Antibody variants against a copper-binding protein

Our target is a copper-binding protein: MLRSAGLGLAGAVAGCSGSSNGDGSGGETSGDGWAGGTNVAMTDSLKFEPETLTVNVGDTVTWKTVDSVAHSVTAYEEKLPDGAAYFASGGFDSESAARGAYPEGSVGADETYSHTFETAGEFPYFCIPHESGMRGTIVVE

Our starting antibody Fv, numbered sequentially along each chain, is: VH: QVQLQESGPGLVKPSQTLSLTCSFSGFSLATDPRIKGWIRQPSGKGLEWLAYISFRDKTNYNPSLKSRLTISKDTSKNQVSLKITSVTAADTAVYFCARLKIIFFDYWGQGTLVTVSS VL: DIQMTQSTSSLSASVGDRVTITCRASQRIYNALAWYQQKPGKAVKLLIYYADDLESGVPSRFSGSGSGTDYTLTISSLQQEDFATYFCQQGLIRPGTFGQGTKLEIK

Structure prediction before any mutation:
Amino acid sequence: MLRSAGLGLAGAVAGCSGSSNGDGSGGETSGDGWAGGTNVAMTDSLKFEPETLTVNVGDTVTWKTVDSVAHSVTAYEEKLPDGAAYFASGGFDSESAARGAYPEGSVGADETYSHTFETAGEFPYFCIPHESGMRGTIVVE
Amino acid sequence: QVQLQESGPGLVKPSQTLSLTCSFSGFSLATDPRIKGWIRQPSGKGLEWLAYISFRDKTNYNPSLKSRLTISKDTSKNQVSLKITSVTAADTAVYFCARLKIIFFDYWGQGTLVTVSS
Amino acid sequence: DIQMTQSTSSLSASVGDRVTITCRASQRIYNALAWYQQKPGKAVKLLIYYADDLESGVPSRFSGSGSGTDYTLTISSLQQEDFATYFCQQGLIRPGTFGQGTKLEIK
């Protein structure tokens, strides 16, 4: 059982304690307030909330597992805009590497994963173990 | 044809270190990204996971045994090994290695019995 | 973590019988459930994954069903080679946990 209390957590999230971030700095407490702004909740209903999130070039999106079930954030590599950086929780540089290594890269309860989007376009992604029903899109303008 | 084969000492005396090796054929640890792990079964009891190791050598251990366990990977020999220190009779079990496909174990070895006895 | 319970530890049956083995999770697991077959001295065999998907090479007399917390493995017409111990495993929360097993014996 891998527990990374300090991993990819806290520090960056804590910097946005105002109302602007949909602030889930007490996010370990509820989880249902995490969605909004540039934040995506990953729930025990096996969903990304919101399913589609629109952000601006240069924005950082933070995903948080808000309940008890672990999830992953894995981009559909062949559907990304040309020249865009690949992203996957766990820091994989391809879809095949991320899928093959699962559950390496899982985002456990109260843990987060962040990615900064530098290329405009649509970024469809999924959760590896829950792919049939757990997909989302980041729209970067 | 994927195969996993455990190798172990059969009999170990209390307080000694138990060493187990899993040899893989049909794929290479140097390129296969799937997690490999160890699971044991005491006689007449359920299965208990012990440890697993990822492609990037990230280890995970059963918390109840963590201080006594070491898992390691040798890609040149295509082997994964497990050590359990300070064994007692409670460590008597059949030991399996297995490969994790996403969230389920698709290939297992046939198991090796280890008895801890004076 | 999620506890998996197989309430029946041993079950007696005859060749040709329809056999049902049950497994209950301590919380909802969203079909993240596998069934395994174990025979002494043999590699454990994955039978069913994601609650009802049959693993390649497994005879069609094996099937899985269930949802929520309650899951079932069914053998529609028992064969001599099916006498074994059967385990369920949840894959929702790592590391996956196993049921205690149900031993299927010749009546």
């Amino acid at each position: 059982m891998l527990r990374s209390a300090g991993l990819g957590l806290a520090g960056a999230v804590a910097g946005c304690s105002g109302s602007s971030n949909g602030d889930g700095s007490g996010g370990e407490t509820s989880g249902d307030g995490w969605a909004g702004g540039t934040n995506v909740a990953m729930t025990d209903s096996l969903k990304f909330e919101p399913e589609t999130l629109t952000v601006n070039v240069g924005d950082t999106v933070t995903w948080k597992t808000v309940d008890s079930v672990a999830h992953s954030v894995t981009a559909y590599e062949e559907k990304l805009p040309d020249g865009a950086a690949y992203f996957a929780s766990g820091g994989f540089d391809s879809e095949s590497a991320a899928r093959g290594a699962y559950p390496e890269g899982s985002v456990g309860a109260d843990e987060t994963y962040s990615h900064t989007f530098e290329t405009a376009g649509e970024f469809p992604y999924f959760c590896i173990p829950h792919e049939s029903g757990m997909r989302g899109t980041i729209v970067v303008e | 044809q994927v195969q996993l084969q455990e190798s172990g000492p059969g009999l170990v005396k209390p307080s000694q270190t138990l060493s187990l090796t899993c040899s893989f054929s049909g794929f290479s640890l140097a390129t296969d990204p799937r997690i490999k792990g160890w699971i044991r079964q005491p006689s007449g009891k359920g299965l208990e996971w012990l440890a697993y190791i990822s492609f990037r050598d990230k280890t995970n251990y059963n918390p109840s045994l963590k201080s006594r366990l070491t898992i390691s990977k040798d890609t040149s020999k295509n082997q994964v090994s497990l050590k359990i220190t300070s064994v007692t009779a409670a460590d008597t079990a059949v030991y399996f290695c297995a490969r994790l496909k996403i969230i389920f174990f698709d290939y297992w070895g046939q198991g090796t019995l280890v008895t801890v006895s004076s | 973590d999620i506890q998996m319970t197989q309430s029946t530890s041993s079950l007696s049956a005859s060749v040709g019988d329809r056999v049902t083995i049950t497994c209950r999770a301590s919380q909802r697991i969203y079909n993240a459930l596998a069934w395994y077959q174990q025979k002494p001295g043999k590699a454990v065999k994955l039978l069913i994954y994601y609650a009802d998907d049959l693993e390649s090479g497994v005879p069609s007399r094996f099937s899985g069903s269930g949802s929520g917390t309650d899951y079932t493995l069914t053998i529609s017409s028992l064969q001599q080679e099916d006498f074994a111990t059967y385990f369920c495993q949840q894959g929702l929360i790592r590391p996956g946990t196993f049921g205690q097993g149900t031993k299927l014996e010749i009546k």

The structures and binding effects that follow may be plausible, but all are computed predictions, not measurements.

1. We begin with heavy-chain P33L and N60D, and the pair ranks higher than the start. In CDR-H1, Pro33 rests against the target's helical Gly100 and Ala101; leucine keeps both and also reaches Ala97. Heavy-chain position 60 makes no lasting contact either way. The added nonpolar contact may be the reason, though the mutations are not tested apart. Both carry forward.

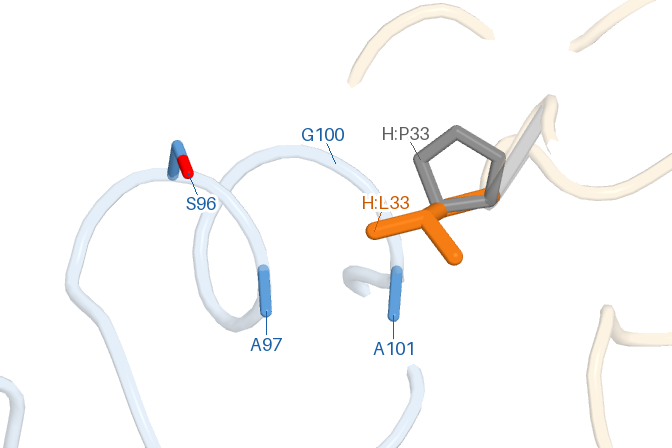
Heavy-chain P33L beside target Ala97, Gly100 and Ala101, with the old side chain gray, the new one orange and target residues blue. Dashes in these pictures mark polar contacts in a single prediction; the text goes by what most predictions agree on, which may be fewer bonds.

2. Heavy-chain L33E with R34G ranks far below the running best. Leu33 had covered the target helix, while the backbone of Arg34 hydrogen-bonded to that of target Gly100. Now no reliable binding arrangement emerges. A charge on a nonpolar patch could be responsible, as could a loop loosened by glycine.

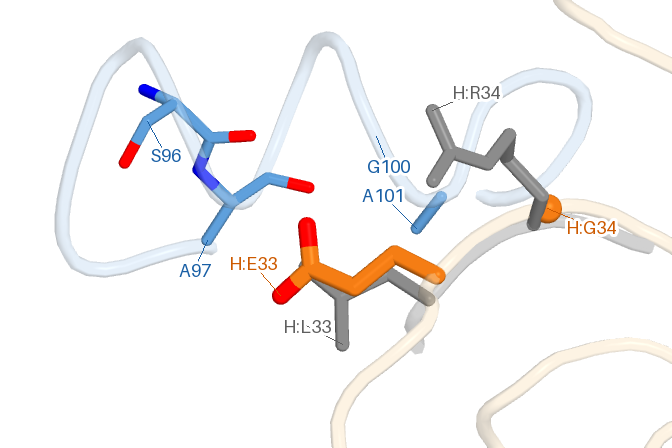
Heavy-chain L33E and R34G, laid onto the earlier pose, near target Ala97, Gly100 and Ala101.

3. Next come heavy-chain K58M and I103R, which underperform badly in silico. Lys58 had no stable contact, but Ile103, in CDR-H3, lay against target Tyr102. Putting a long, charged side chain there is the natural suspect, although this double variant cannot be placed on the target with confidence.

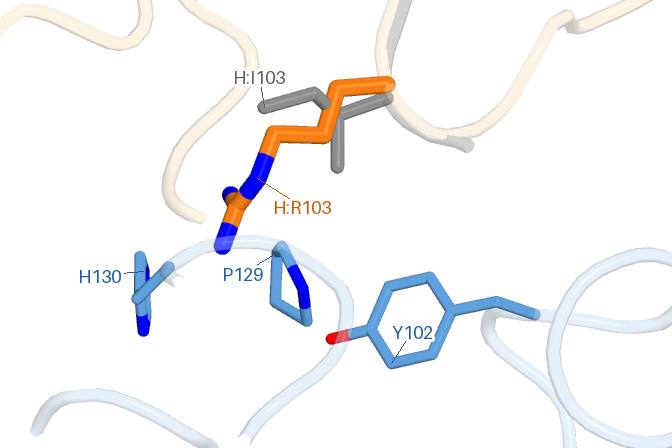
Heavy-chain I103R, overlaid on the earlier pose, with target Tyr102, Pro129 and His130.

4. In CDR-H2, we pair heavy-chain S54R with R56N, and the variant ranks much lower. Both original residues held target Glu104, Ser54 by a hydrogen bond and Arg56 by a salt bridge. Arg56 also touched target Phe92 and hydrogen-bonded to the Gly90 backbone. The new pose is uncertain, but an arginine two positions away apparently cannot replace this network.

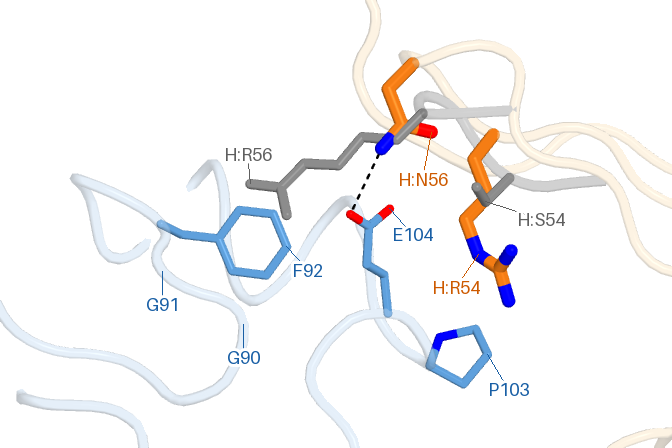
Heavy-chain S54R and R56N near target Gly90, Phe92 and Glu104.

5. Light-chain Y30H, in CDR-L1, outperforms the running best in silico. Tyrosine leaned on target Leu46 and hydrogen-bonded to the backbone of target Asp44. Histidine keeps only the Leu46 contact, so the contacts do not explain the gain. We carry His30 forward.

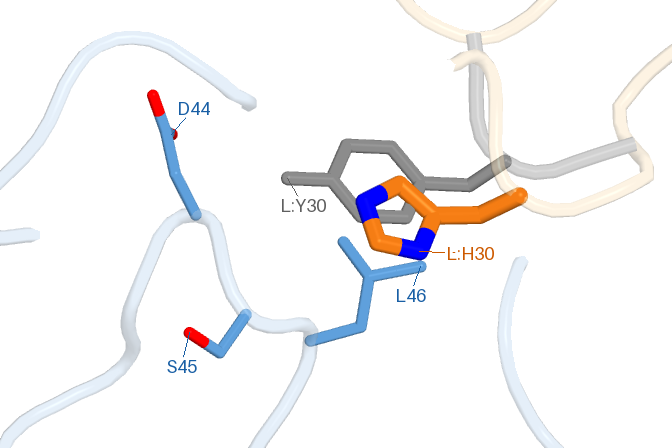
Light-chain Y30H beside target Asp44, Ser45 and Leu46.

6. At the same position, light-chain H30F ranks about level with the running best. Phenylalanine meets target Leu46 just as histidine does, suggesting that a flat ring can serve here without polar atoms. We keep histidine.

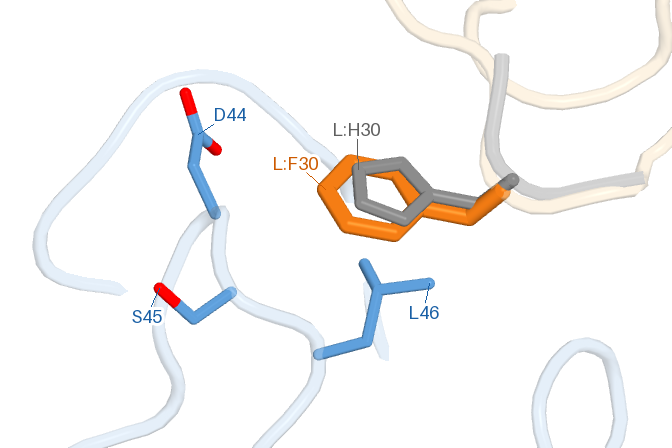
Light-chain H30F with target Asp44, Ser45 and Leu46.

7. Back in CDR-H1, heavy-chain I35S ranks far higher. Isoleucine pressed against target Pro103, whereas serine only grazes that proline and Ala101. Notice what happens nearby: heavy-chain Tyr52 now settles against Pro103. Removing a branched side chain plausibly lets the proline meet an aromatic ring, often a favorable partner for it. Ser35 joins the running best.

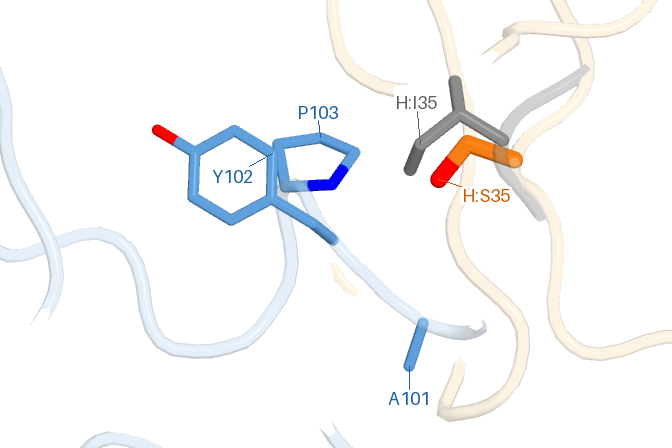
Heavy-chain I35S near target Ala101, Tyr102 and Pro103.

8. On this background, light-chain H30Y leaves the ranking essentially unchanged. Tyrosine touches target Leu46, as histidine does, but lacks its earlier bond to target Asp44. Histidine's advantage in variant 5 therefore does not hold in every setting. His30 stays.

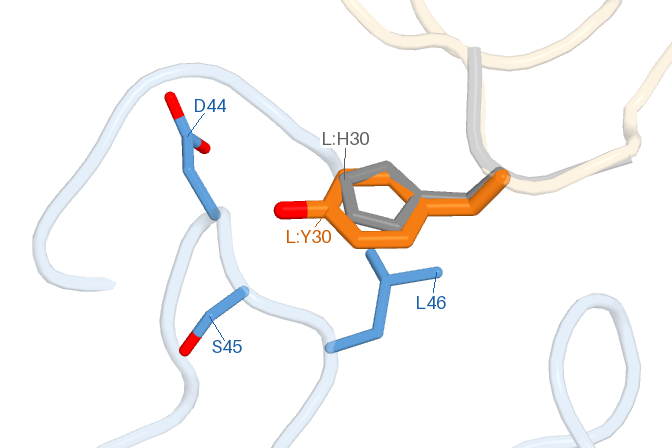
Light-chain H30Y alongside target Asp44, Ser45 and Leu46.

9. Combining heavy-chain R56W and L100T gives a variant that ranks far lower. No dependable pose emerges, so we reason from what is removed. Tryptophan cannot form the salt bridge to target Glu104, and threonine offers less nonpolar surface than Leu100 laid against target Pro103. Either loss could matter.

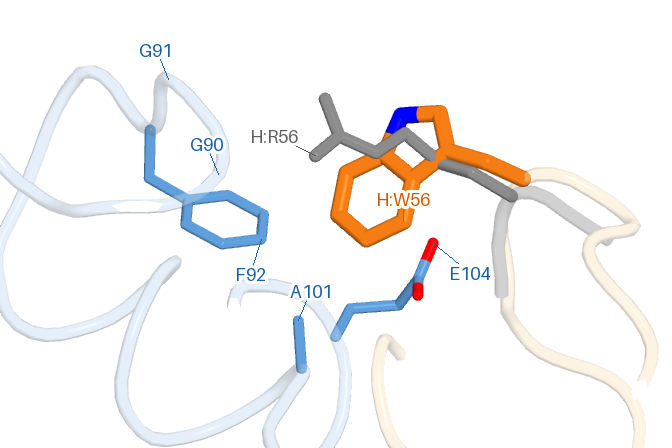
Heavy-chain R56W among target Gly90, Phe92, Ala101 and Glu104.

10. Heavy-chain R56Y, on its own, underperforms the running best in silico. The ring contacts target Phe92, Ala101 and Glu104, but the salt bridge and the hydrogen bond to target Gly90 disappear. Heavy-chain Ser54 also loses its close packing with Glu104. Aromatic contact seems an inadequate substitute for arginine's charge and hydrogen bonding.

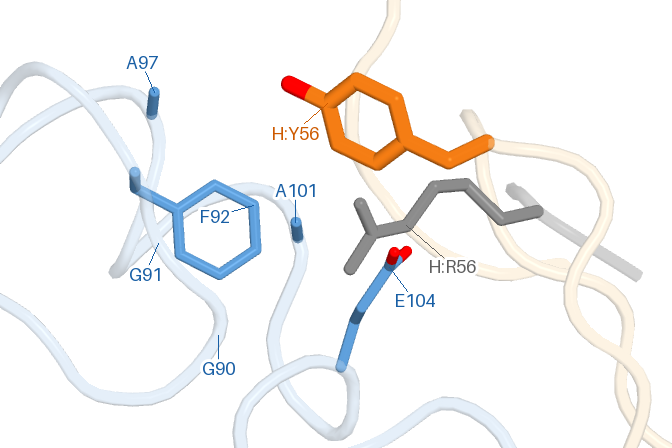
Heavy-chain R56Y with target Gly90, Phe92, Ala101 and Glu104.

11. With heavy-chain S54N, the design ranks lower. Asparagine still hydrogen-bonds to target Glu104 and adds a bond to the Ala101 backbone, while heavy-chain Phe55 gains contact with that helix. However, heavy-chain Leu33 loses target Ala97 and Gly100, and heavy-chain Arg56 no longer fits closely against Glu104. The larger side chain appears to gain contacts at its neighbors' expense.

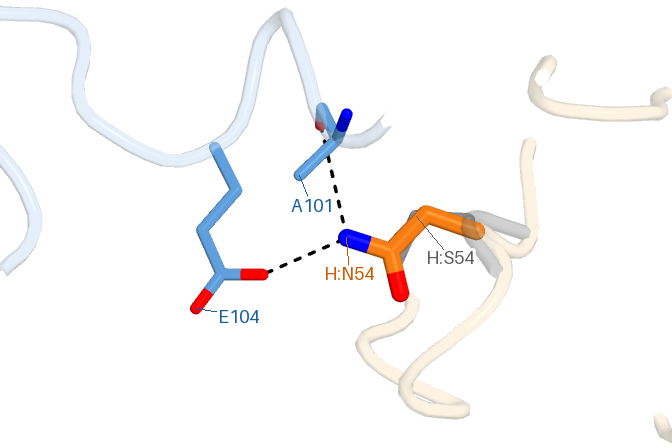
Heavy-chain S54N near target Ala101 and Glu104, with the old binder laid onto the new pose.

12. Light-chain H30N also ranks below the running best. Asparagine still reaches target Leu46, but the antibody shifts on the target, and heavy-chain Lys58 comes against target Glu104. Of the residues we have seen at light-chain position 30, only asparagine lacks a ring, so a broad, flat face may help seat this loop.

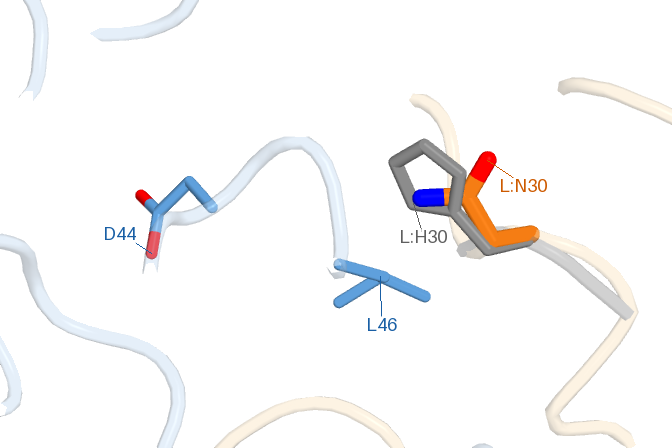
Light-chain H30N near target Asp44 and Leu46, with the old binder overlaid on the new pose.

13. Now take heavy-chain R56K with I102N: together they underperform by a wide margin in silico, and their pose is unresolved. Lysine keeps the positive charge but lacks the forked head with which arginine can engage target Gly90 and Glu104 together. Asparagine puts a polar amide where Ile102 nestled against target Tyr102, Ile128 and Pro129. We cannot separate the two effects.

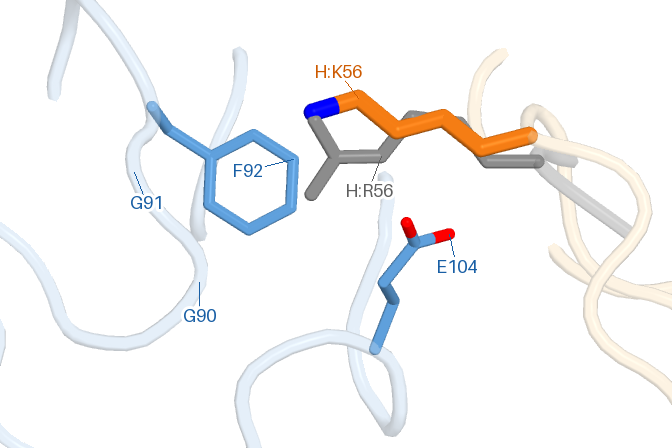
Heavy-chain R56K beside target Gly90, Phe92 and Glu104.

14. Heavy-chain L33Y plus light-chain H30Y ranks lower. Tyr33 covers the same target residues as leucine, Tyr30 regains its bond to the target's Asp44 backbone, and heavy-chain Ile103 picks up target Tyr102. These contacts do not account for the drop. Since H30Y alone is neutral in variant 8, suspicion falls on L33Y, whose ring may fit the helix less well.

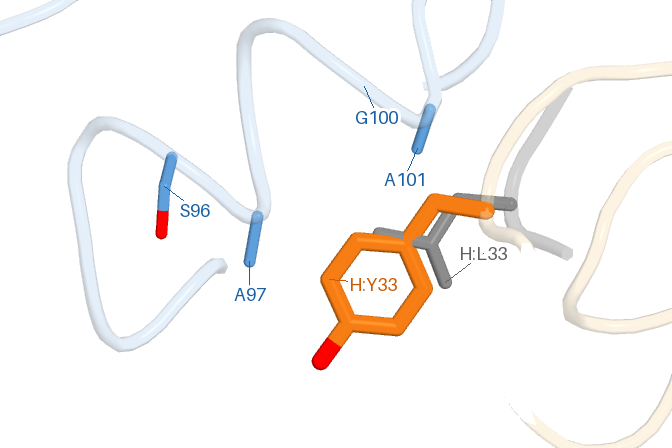
Heavy-chain L33Y against target Ser96, Ala97, Gly100 and Ala101.

15. In CDR-L3, light-chain G96W outperforms the running best in silico, and we keep it. Glycine had no consistent contact, and tryptophan only brushes target Pro103. So light a touch explains little; the large ring may fill spare space or steady the loop.

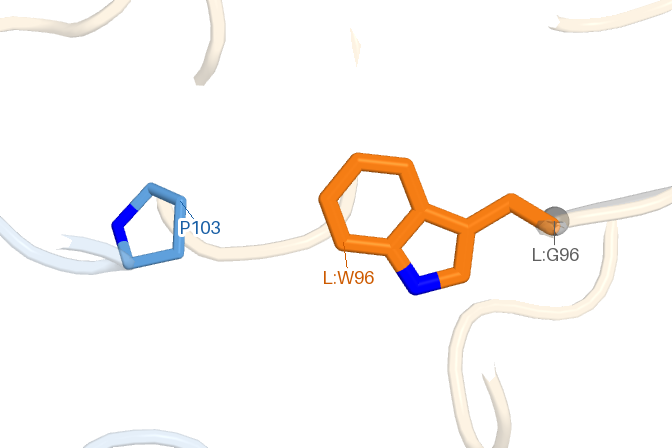
Light-chain G96W near target Pro103.

The overall best design carries heavy-chain P33L, I35S and N60D with light-chain Y30H and G96W. It ranks far higher than the start, and its interface is predicted with confidence. Its sequence is: VH: QVQLQESGPGLVKPSQTLSLTCSFSGFSLATDLRSKGWIRQPSGKGLEWLAYISFRDKTDYNPSLKSRLTISKDTSKNQVSLKITSVTAADTAVYFCARLKIIFFDYWGQGTLVTVSS VL: DIQMTQSTSSLSASVGDRVTITCRASQRIHNALAWYQQKPGKAVKLLIYYADDLESGVPSRFSGSGSGTDYTLTISSLQQEDFATYFCQQGLIRPWTFGQGTKLEIK

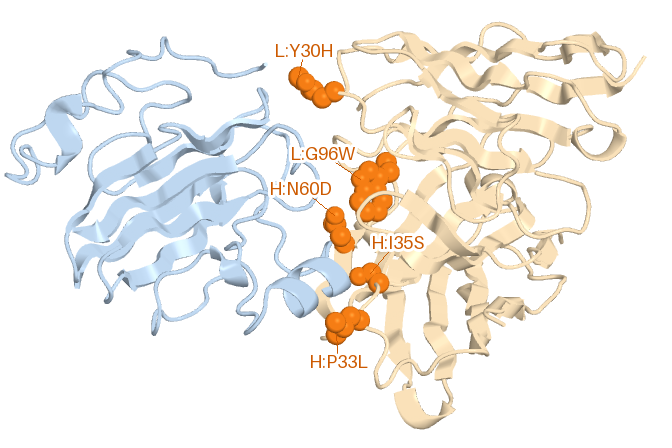
The whole final complex, with the target pale blue, the binder pale orange and side chains that differ from the start as orange spheres.

So what does this target want from a binder? The predictions center on its loop from Tyr102 to Glu104. For target Glu104, they favor a small hydrogen-bonding serine at heavy-chain 54 and an arginine at heavy-chain 56, which also reaches target Gly90 and Phe92. Around target Pro103, they favor heavy-chain Tyr52 and Leu100, a small residue at heavy-chain 35, and tryptophan over glycine at light-chain 96.

On either side, the favored contacts are largely nonpolar. Heavy-chain Leu33 lies on the target helix, heavy-chain Ile102 and Ile103 cover the patch around target Pro129, and a ring at light-chain 30 meets target Leu46, with histidine, phenylalanine and tyrosine all serviceable. Light-chain Leu92 and Ile93 at target Val69, and hydrogen bonds from light-chain Tyr50 and Arg94, add to the modelled interface, though no variant tests them.

The predictions argue against enlarging heavy-chain Ser54, replacing heavy-chain Arg56, or giving up the ring at light-chain 30. Less firmly, because the evidence comes from paired mutations, they also disfavor charged or polar replacements at heavy-chain 33, 100, 102 and 103. An extra hydrogen bond does not by itself improve predicted binding, so judge each mutation by what its neighbors gain and lose as well.